The target is a DUF2019 domain-containing protein from Corallococcus.

Target sequence: MHRSISVMPPISKRSCEPMSVSPGLAAARSRESPTTRSIWIRGHSMKHESVKQASIPELAAAFEKAAELHGQASIEGKHRAANAQYANLSAAGRELRTRGEDGRSALTQLLRSSNPRVRLWAASHALDFAPELAEAELEHLAQGPAGLVRLDAEMTLSEWRAHTRSD

Starting minibinder sequence: PPRYLERWVGLRPIWYDLMLLAQGKITVEQAQKKIEEELGYKSEKINKAIEELQKELDKAKTDEEKVELVMKYFKKIVKIVEEEQAEMQ

The two are predicted to dock like this:
């Protein structure tokens, strides 16, 4: 069950196979009542058409919500739900970055969120275009309380710096 | 997705296994077996690291100390995985 994807082999080569091998990860939702079916972001990936048609404020809100849900699923150990929200984060962040300066500004504005999980993911997506701001926030998060946010910030910074400093 | 995040995302199940151990919800042997299944191979260095984590957890007095220990040993296990996978090539 949990063996599905460790992405373990990865390292050597760029055969980064994130978590995409199992369709079940994107649809981990069990049957719910009809009144909750509209909460499709909770356990499902965002649809291509929805992302392309969304406004910048809607994309920023979706990014923020996916970061929150990813954090909650991570605390609860719900791997499939966490992976689905990671996919939603990536889709919204990628679309924001294709929207030019306004989309990139929406991402850097999320660096001021009161939610450290939102700040973590916004910083990781901002490294490519606003490295000073993103690094500063990751450093701040890496000095926070022990837990997954601090760990993720530390490891993201370490990998970013190794990539940009050595190579 | 940015490659900066993918290195440890696939190892995230190991983090949860160590947290279950720190919470007393699974034994050392159960954590070792779960991690072996998640990695797809058995590692004596990783099994030893989990035993060491348990000894330090037994001394920890607060939940904060326990989470610090889990962070420490998760990073150690990531490094062991990277070294062992480089040897397997």
């Amino acid at each position: 069950m949990h063996r599905s994807i460790s992405v373990m082999p990865p390292i050597s080569k760029r055969s980064c196979e994130p978590m995409s091998v199992s369709p079940g990860l994107a649809a981990a939702r069990s049957r719910e009542s009809p009144t909750t079916r509209s909460i499709w972001i909770r356990g499902h990936s965002m649809k291509h058409e929805s992302v392309k048609q969304a406004s910048i404020p809607e994309l920023a809100a979706a990014f923020e919500k996916a970061a929150e849900l990813h954090g909650q699923a991570s605390i609860e150990g719900k791997h499939r739900a966490a992976n689905a929200q990671y996919a939603n984060l990536s889709a919204a962040g990628r679309e924001l970055r294709t929207r030019g300066e306004d989309g990139r500004s929406a991402l850097t504005q999320l660096l001021r969120s009161s939610n450290p999980r939102v700040r973590l993911w916004a910083a990781s997506h901002a490294l490519d275009f606003a490295p000073e701001l993103a690094e500063a926030e990751l450093e701040h998060l890496a000095q926070g309380p022990a837990g997954l946010v601090r760990l993720d910030a530390e490891m993201t910074l370490s990998e970013w710096r190794a990539h940009t400093r050595s190579d | 997705p940015p490659r900066y995040l993918e290195r440890w995302v696939g190892l995230r199940p190991i983090w949860y296994d160590l947290m279950l151990l720190a919470q007393g919800k699974i034994t050392v042997e159960q954590a070792q077996k779960k991690i072996e299944e998640e990695l797809g191979y058995k590692s004596e260095k990783i099994n030893k690291a989990i035993e060491e984590l348990q000894k330090e957890l037994d001394k920890a007095k607060t939940d904060e100390e326990k989470v610090e220990l889990v962070m420490k040993y998760f990073k150690k296990i990531v490094k062991i995985v990277e070294e062992e996978q480089a040897e397997m090539q």

All structures and binding outcomes described here are predictions from computed models of the complex, not measurements.

For the Y16F/F74W mutant, predicted binding is on a par with the starting design, which remains the parent sequence. In binder helix 1, Phe16 stays against target Ser74 and Gly77 but lacks the tyrosine's hydrogen bonds to Ser74 and its contact with His79. In helix 4, Trp74 covers target Leu151 and Met155 as the phenylalanine does. The hydrogen bonds appear dispensable, although the two edits could offset each other.

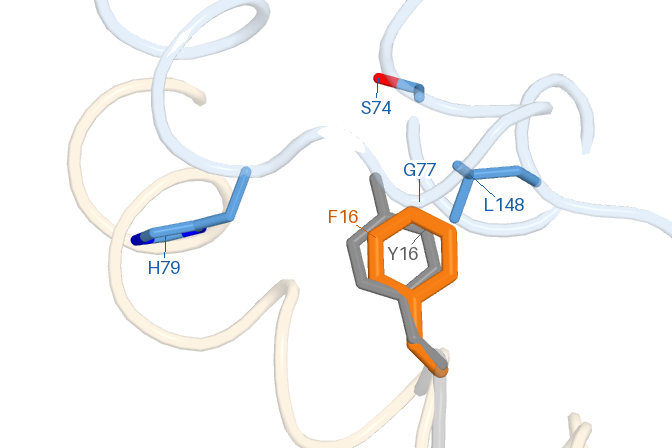
Y16F is shown with the old side chain in gray, the new one in orange, and target Ser74, Gly77, His79 and Leu148 in blue. The close-ups each come from a single predicted structure, whose polar contacts are dashed; the text follows the consensus of the predictions, so the two can differ.

The predicted effect of V28A on binding, judged against the parent sequence, is neutral. Neither valine nor alanine at this helix 2 position makes lasting contact with the target, and the edit is not kept.

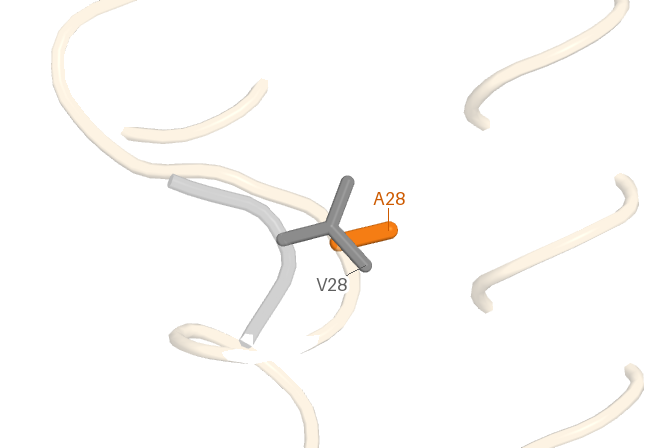
V28A is shown with no target residue near enough to be drawn.

The Q85R mutant is expected to keep about the affinity of the parent sequence. Like the glutamine it replaces in helix 4, the arginine finds no stable partner on the target, despite its charge. The edit is dropped.

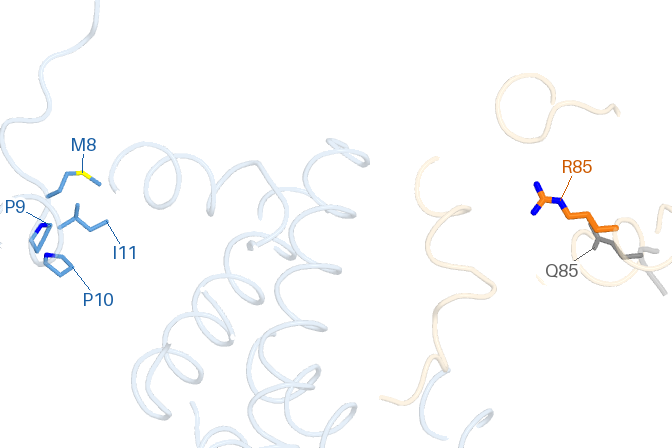
Q85R is shown with target Met8, Pro9, Pro10 and Ile11.

L11Y is predicted to be highly favorable for binding, and this mutant becomes the parent sequence. Neither leucine nor tyrosine at this helix 1 position engages the target consistently. The binder does settle differently: its Pro2 meets target His163, its Arg12 hydrogen-bonds to target Ser74, and its Arg3 approaches the like-charged target Arg97. Meanwhile, binder Tyr16 loses its packing and backbone hydrogen bond with target Ser74, and binder Val78 leaves target Met155. These mixed changes do not explain so large a gain.

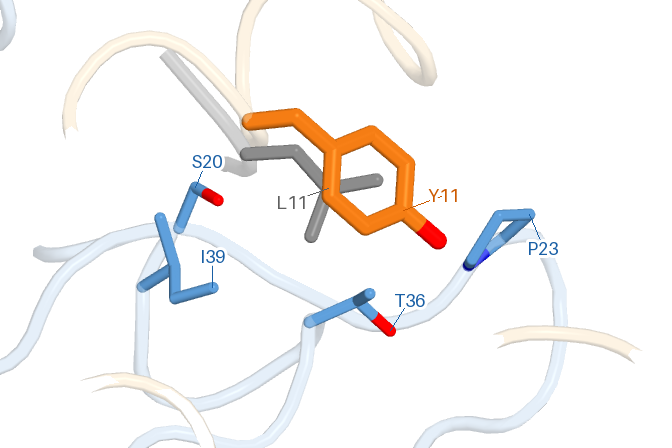
L11Y is shown with target Ser20, Pro23, Thr36 and Ile39, with the old binder overlaid on the new pose.

If P1S is made, the binder is predicted to bind better, and the edit is carried forward. Pro1, in the binder's N-terminal loop, rests against target Asp128, whereas Ser1 hydrogen-bonds to it through the backbone. Removing the proline ring may free the terminus to reach this acidic residue. Binder Pro2 also moves from target His163 to Ser124 and His125, and binder Arg3 is no longer close to target Arg97, which may relieve repulsion.

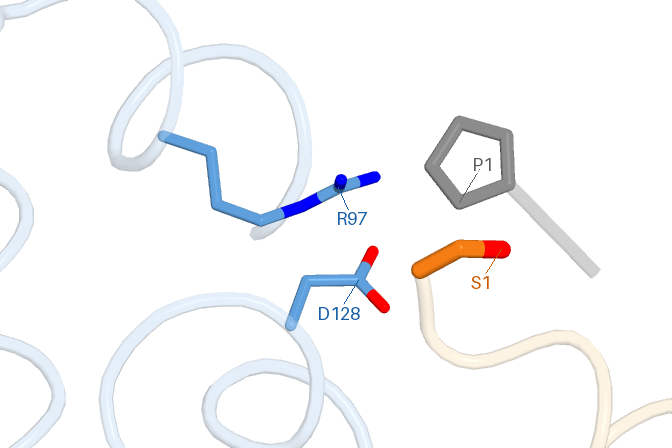
P1S is shown with target Arg97 and Asp128, with the old binder overlaid on the new pose.

R7H leaves predicted binding essentially unchanged and is not adopted. Arg7 in binder helix 1 forms a salt bridge with target Glu159, while the shorter, largely uncharged histidine only grazes target Glu159 and Leu25. The salt bridge therefore seems to contribute little.

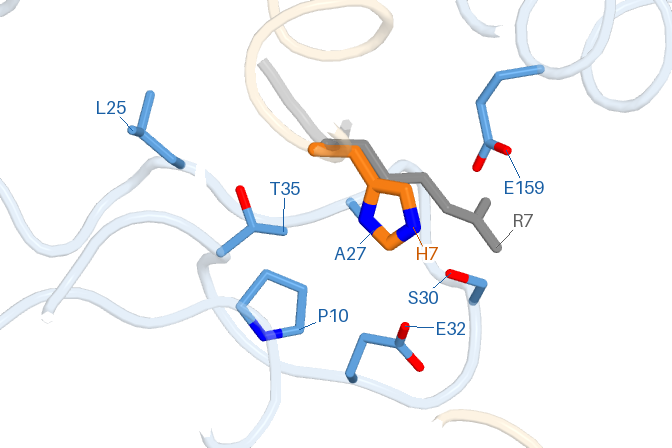
R7H is shown with target residues including Leu25, Glu32 and Glu159.

For the W15L mutant, the computed result is a large loss of binding, so the parent sequence stands. Trp15 in binder helix 1 lies across target Leu148 and Leu151, but leucine reaches only Leu151. Binder Pro13 also parts from target His79, and binder Tyr16 from target Ile75 and Glu76. The broad indole ring probably both covers the hydrophobic patch and holds the surrounding helix in position.

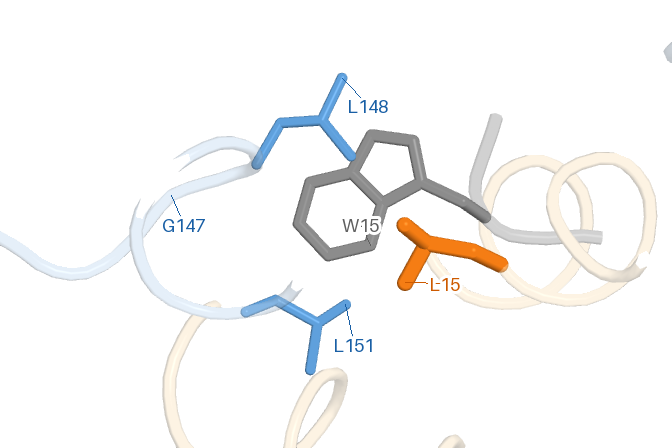
W15L is shown with target Gly147, Leu148 and Leu151.

The modeled effect of Y16I is a reduction in binding, and the edit is discarded. In the parent sequence, binder Tyr16 spans target Ile75, Glu76, Gly77 and His79, of which isoleucine retains only Gly77. In helix 4, binder Met71 loses target Gly147 and binder Phe74 loses target Met155. Since phenylalanine is tolerated in the earlier double mutant, a flat aromatic ring appears to suit this surface better than a short, branched side chain.

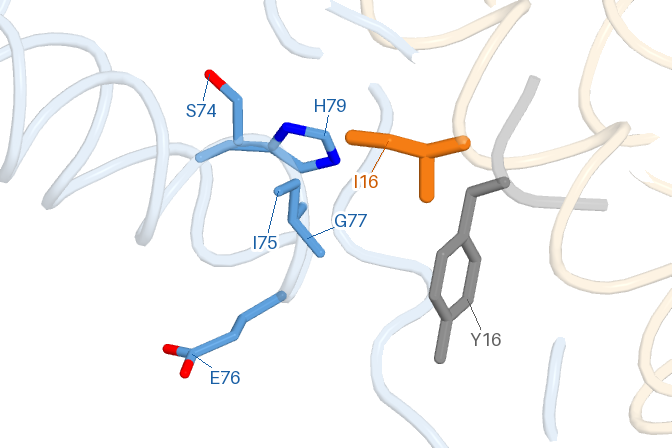
Y16I is shown with target Ser74, Ile75, Glu76, Gly77 and His79.

The P2Y/P13M mutant is expected to lose considerable affinity, and neither edit is kept. In the binder's terminal loop, Pro2 fits against target Ser124 and His125, while Tyr2 holds only His125. In helix 1, Pro13 contacts target Ile5 and His79, while Met13 meets target Arg14 instead. The hydrogen bonds from binder Ser1 to target Asp128 and from binder Tyr4 to target His163 also disappear. Larger side chains may unseat the N-terminal end, but the two effects cannot be separated.

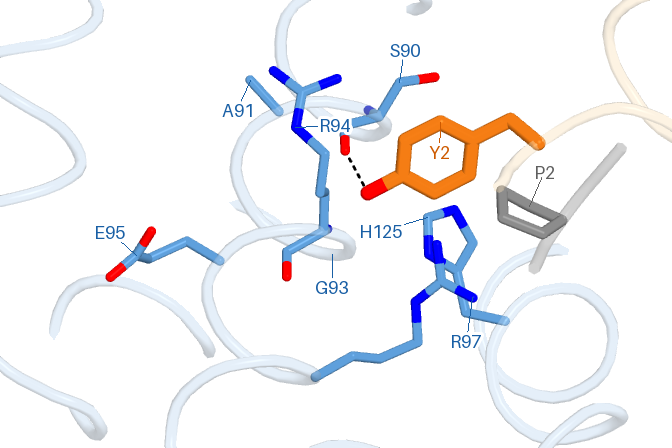
P2Y is shown with target residues including Ser90, Arg94, Arg97 and His125.

E38I is predicted to be neutral for binding and is not retained. Glu38 in binder helix 2 only brushes target Arg3, Ser6 and Met19, and isoleucine makes no persistent contact. The negative charge here seems to matter little.

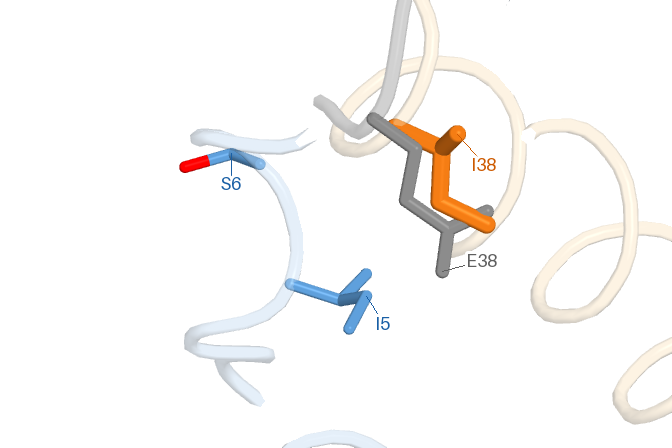
E38I is shown with target Ile5 and Ser6.

If V9R and I14F are made together, the binder is predicted to bind far worse, so the parent sequence is unchanged. Val9 in binder helix 1 sits against the rings of target His70 and Trp121. Arginine exchanges these for target Tyr86 and a hydrogen bond to Asn83, while binder position 14 has no regular target contact with either side chain. Binder Pro2 and Leu5 also lose target Ser124 and Leu120, respectively. A long, charged residue may fit poorly in the aromatic site, although I14F could share responsibility.

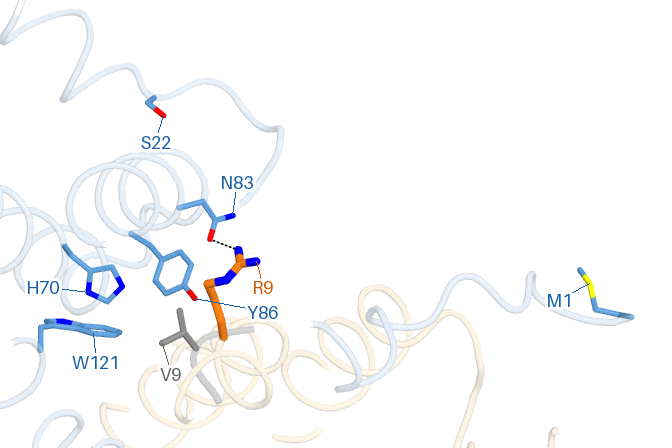
V9R is shown with target residues including His70, Asn83, Tyr86 and Trp121.

The W8L/D17Y pair strengthens predicted binding, and both helix 1 edits enter the parent sequence. Binder Trp8 lies against target Met155 and Glu159 and hydrogen-bonds to the Met155 backbone. The smaller Leu8 gives up that bond and contacts target Asp152 and Met155. Binder Tyr17 reaches target His79 with a hydrogen bond, where the shorter aspartate has no steady partner. Binder Arg12 and Val78 regain packing with target Ser74 and Met155, respectively, although binder Tyr4 loses its hydrogen bond to target His163. The gain may reflect better seating, the new bond or both, and neither edit is tested alone.

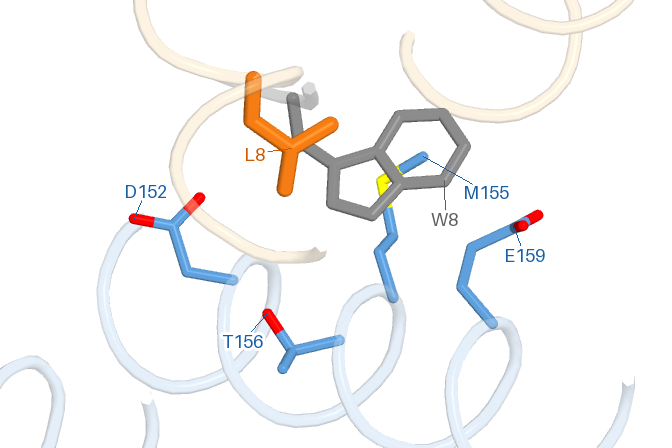
W8L is shown with target Asp152, Met155, Thr156 and Glu159.

For the L5I mutant, computed binding is about level with the parent sequence, which is retained. Isoleucine in binder helix 1 preserves the leucine's contacts with target Leu120, Trp121 and Ser124, but not Asp152. This largely hydrophobic site appears to accept either aliphatic shape.

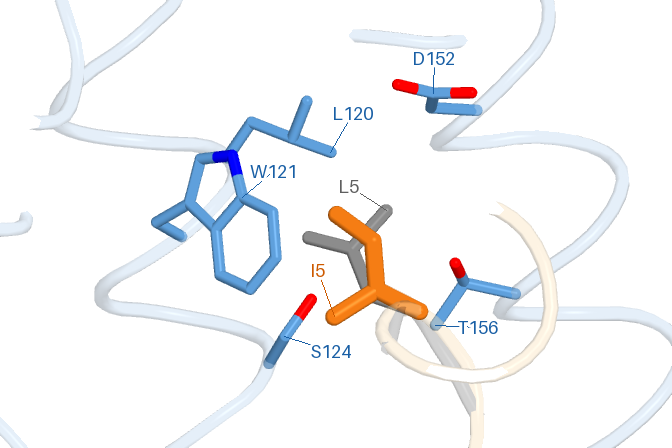
L5I is shown with target Leu120, Trp121, Ser124, Asp152 and Thr156.

The predicted effect of Q85I on binding is neutral, and the glutamine stays. Isoleucine makes only glancing contact with target Val7, where glutamine has no stable partner. Together with Q85R, this suggests that binder position 85 is peripheral.

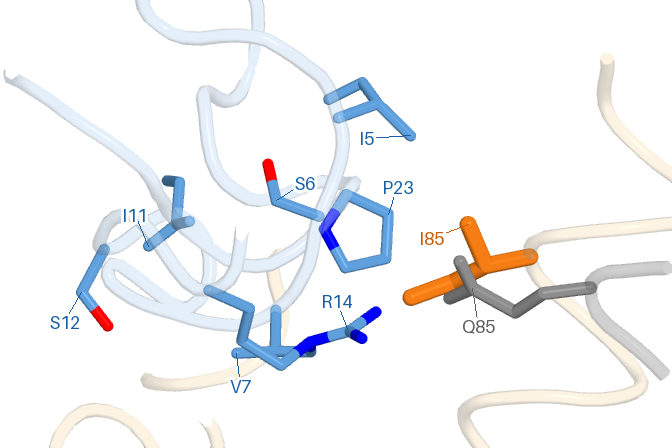
Q85I is shown with target residues including Ile5, Val7 and Ile11.

The E64Y mutant is expected to match the affinity of the parent sequence and is not carried forward. Glu64 in binder helix 4 scarcely reaches target Ala146, whereas tyrosine rests on it and hydrogen-bonds to its backbone and to target Arg150. Binder Glu68 loses its own contact with target Ala146, which may offset these additions.

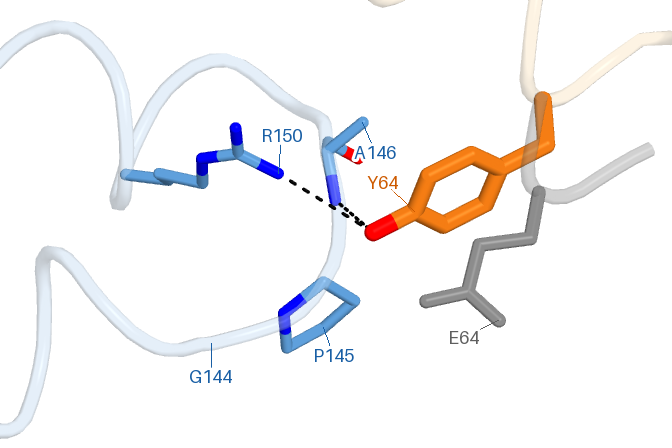
E64Y is shown with target Gly144, Pro145, Ala146 and Arg150.

The best design overall carries P1S, W8L, L11Y and D17Y. It is predicted to bind far better than the starting design, and its interface is modeled with confidence.

Final sequence: SPRYLERLVGYRPIWYYLMLLAQGKITVEQAQKKIEEELGYKSEKINKAIEELQKELDKAKTDEEKVELVMKYFKKIVKIVEEEQAEMQ

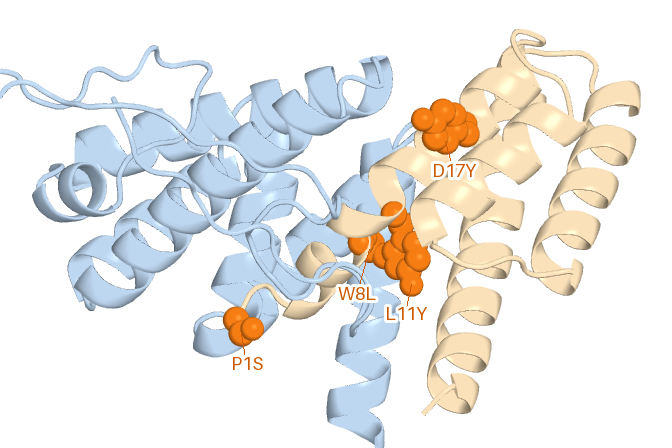
The whole final complex is shown with the target in pale blue, the binder in pale orange, and side chains that differ from the start as orange spheres.

The predictions favor a binder that covers target Leu148, Leu151 and Met155 with hydrophobic side chains from helices 1 and 4. On the binder, this means a large aromatic at position 15, supported by Leu8, Met71, Phe74 and Val78. An aromatic at binder position 16 suits the surface around target Gly77, and leucine or isoleucine at position 5 suits target Leu120 and Trp121. Binder Tyr4 lies against target Trp160 and His163, and binder Arg12, Glu68 and Lys75 pair with target Asp152, Arg150 and Glu154, respectively, although no mutant tests these positions.

The models also favor serine at binder position 1 beside target Asp128, Leu8 together with Tyr17, and Tyr11, whose large benefit remains unexplained. They disfavor smaller aliphatic residues at binder positions 15 and 16. Compact Pro2, Val9 and Pro13 look worth keeping, as does Ile14, on the evidence of double mutants only. The substitutions tried at binder positions 7, 28, 38, 64 and 85 offer no predicted benefit, even where they add hydrogen bonds.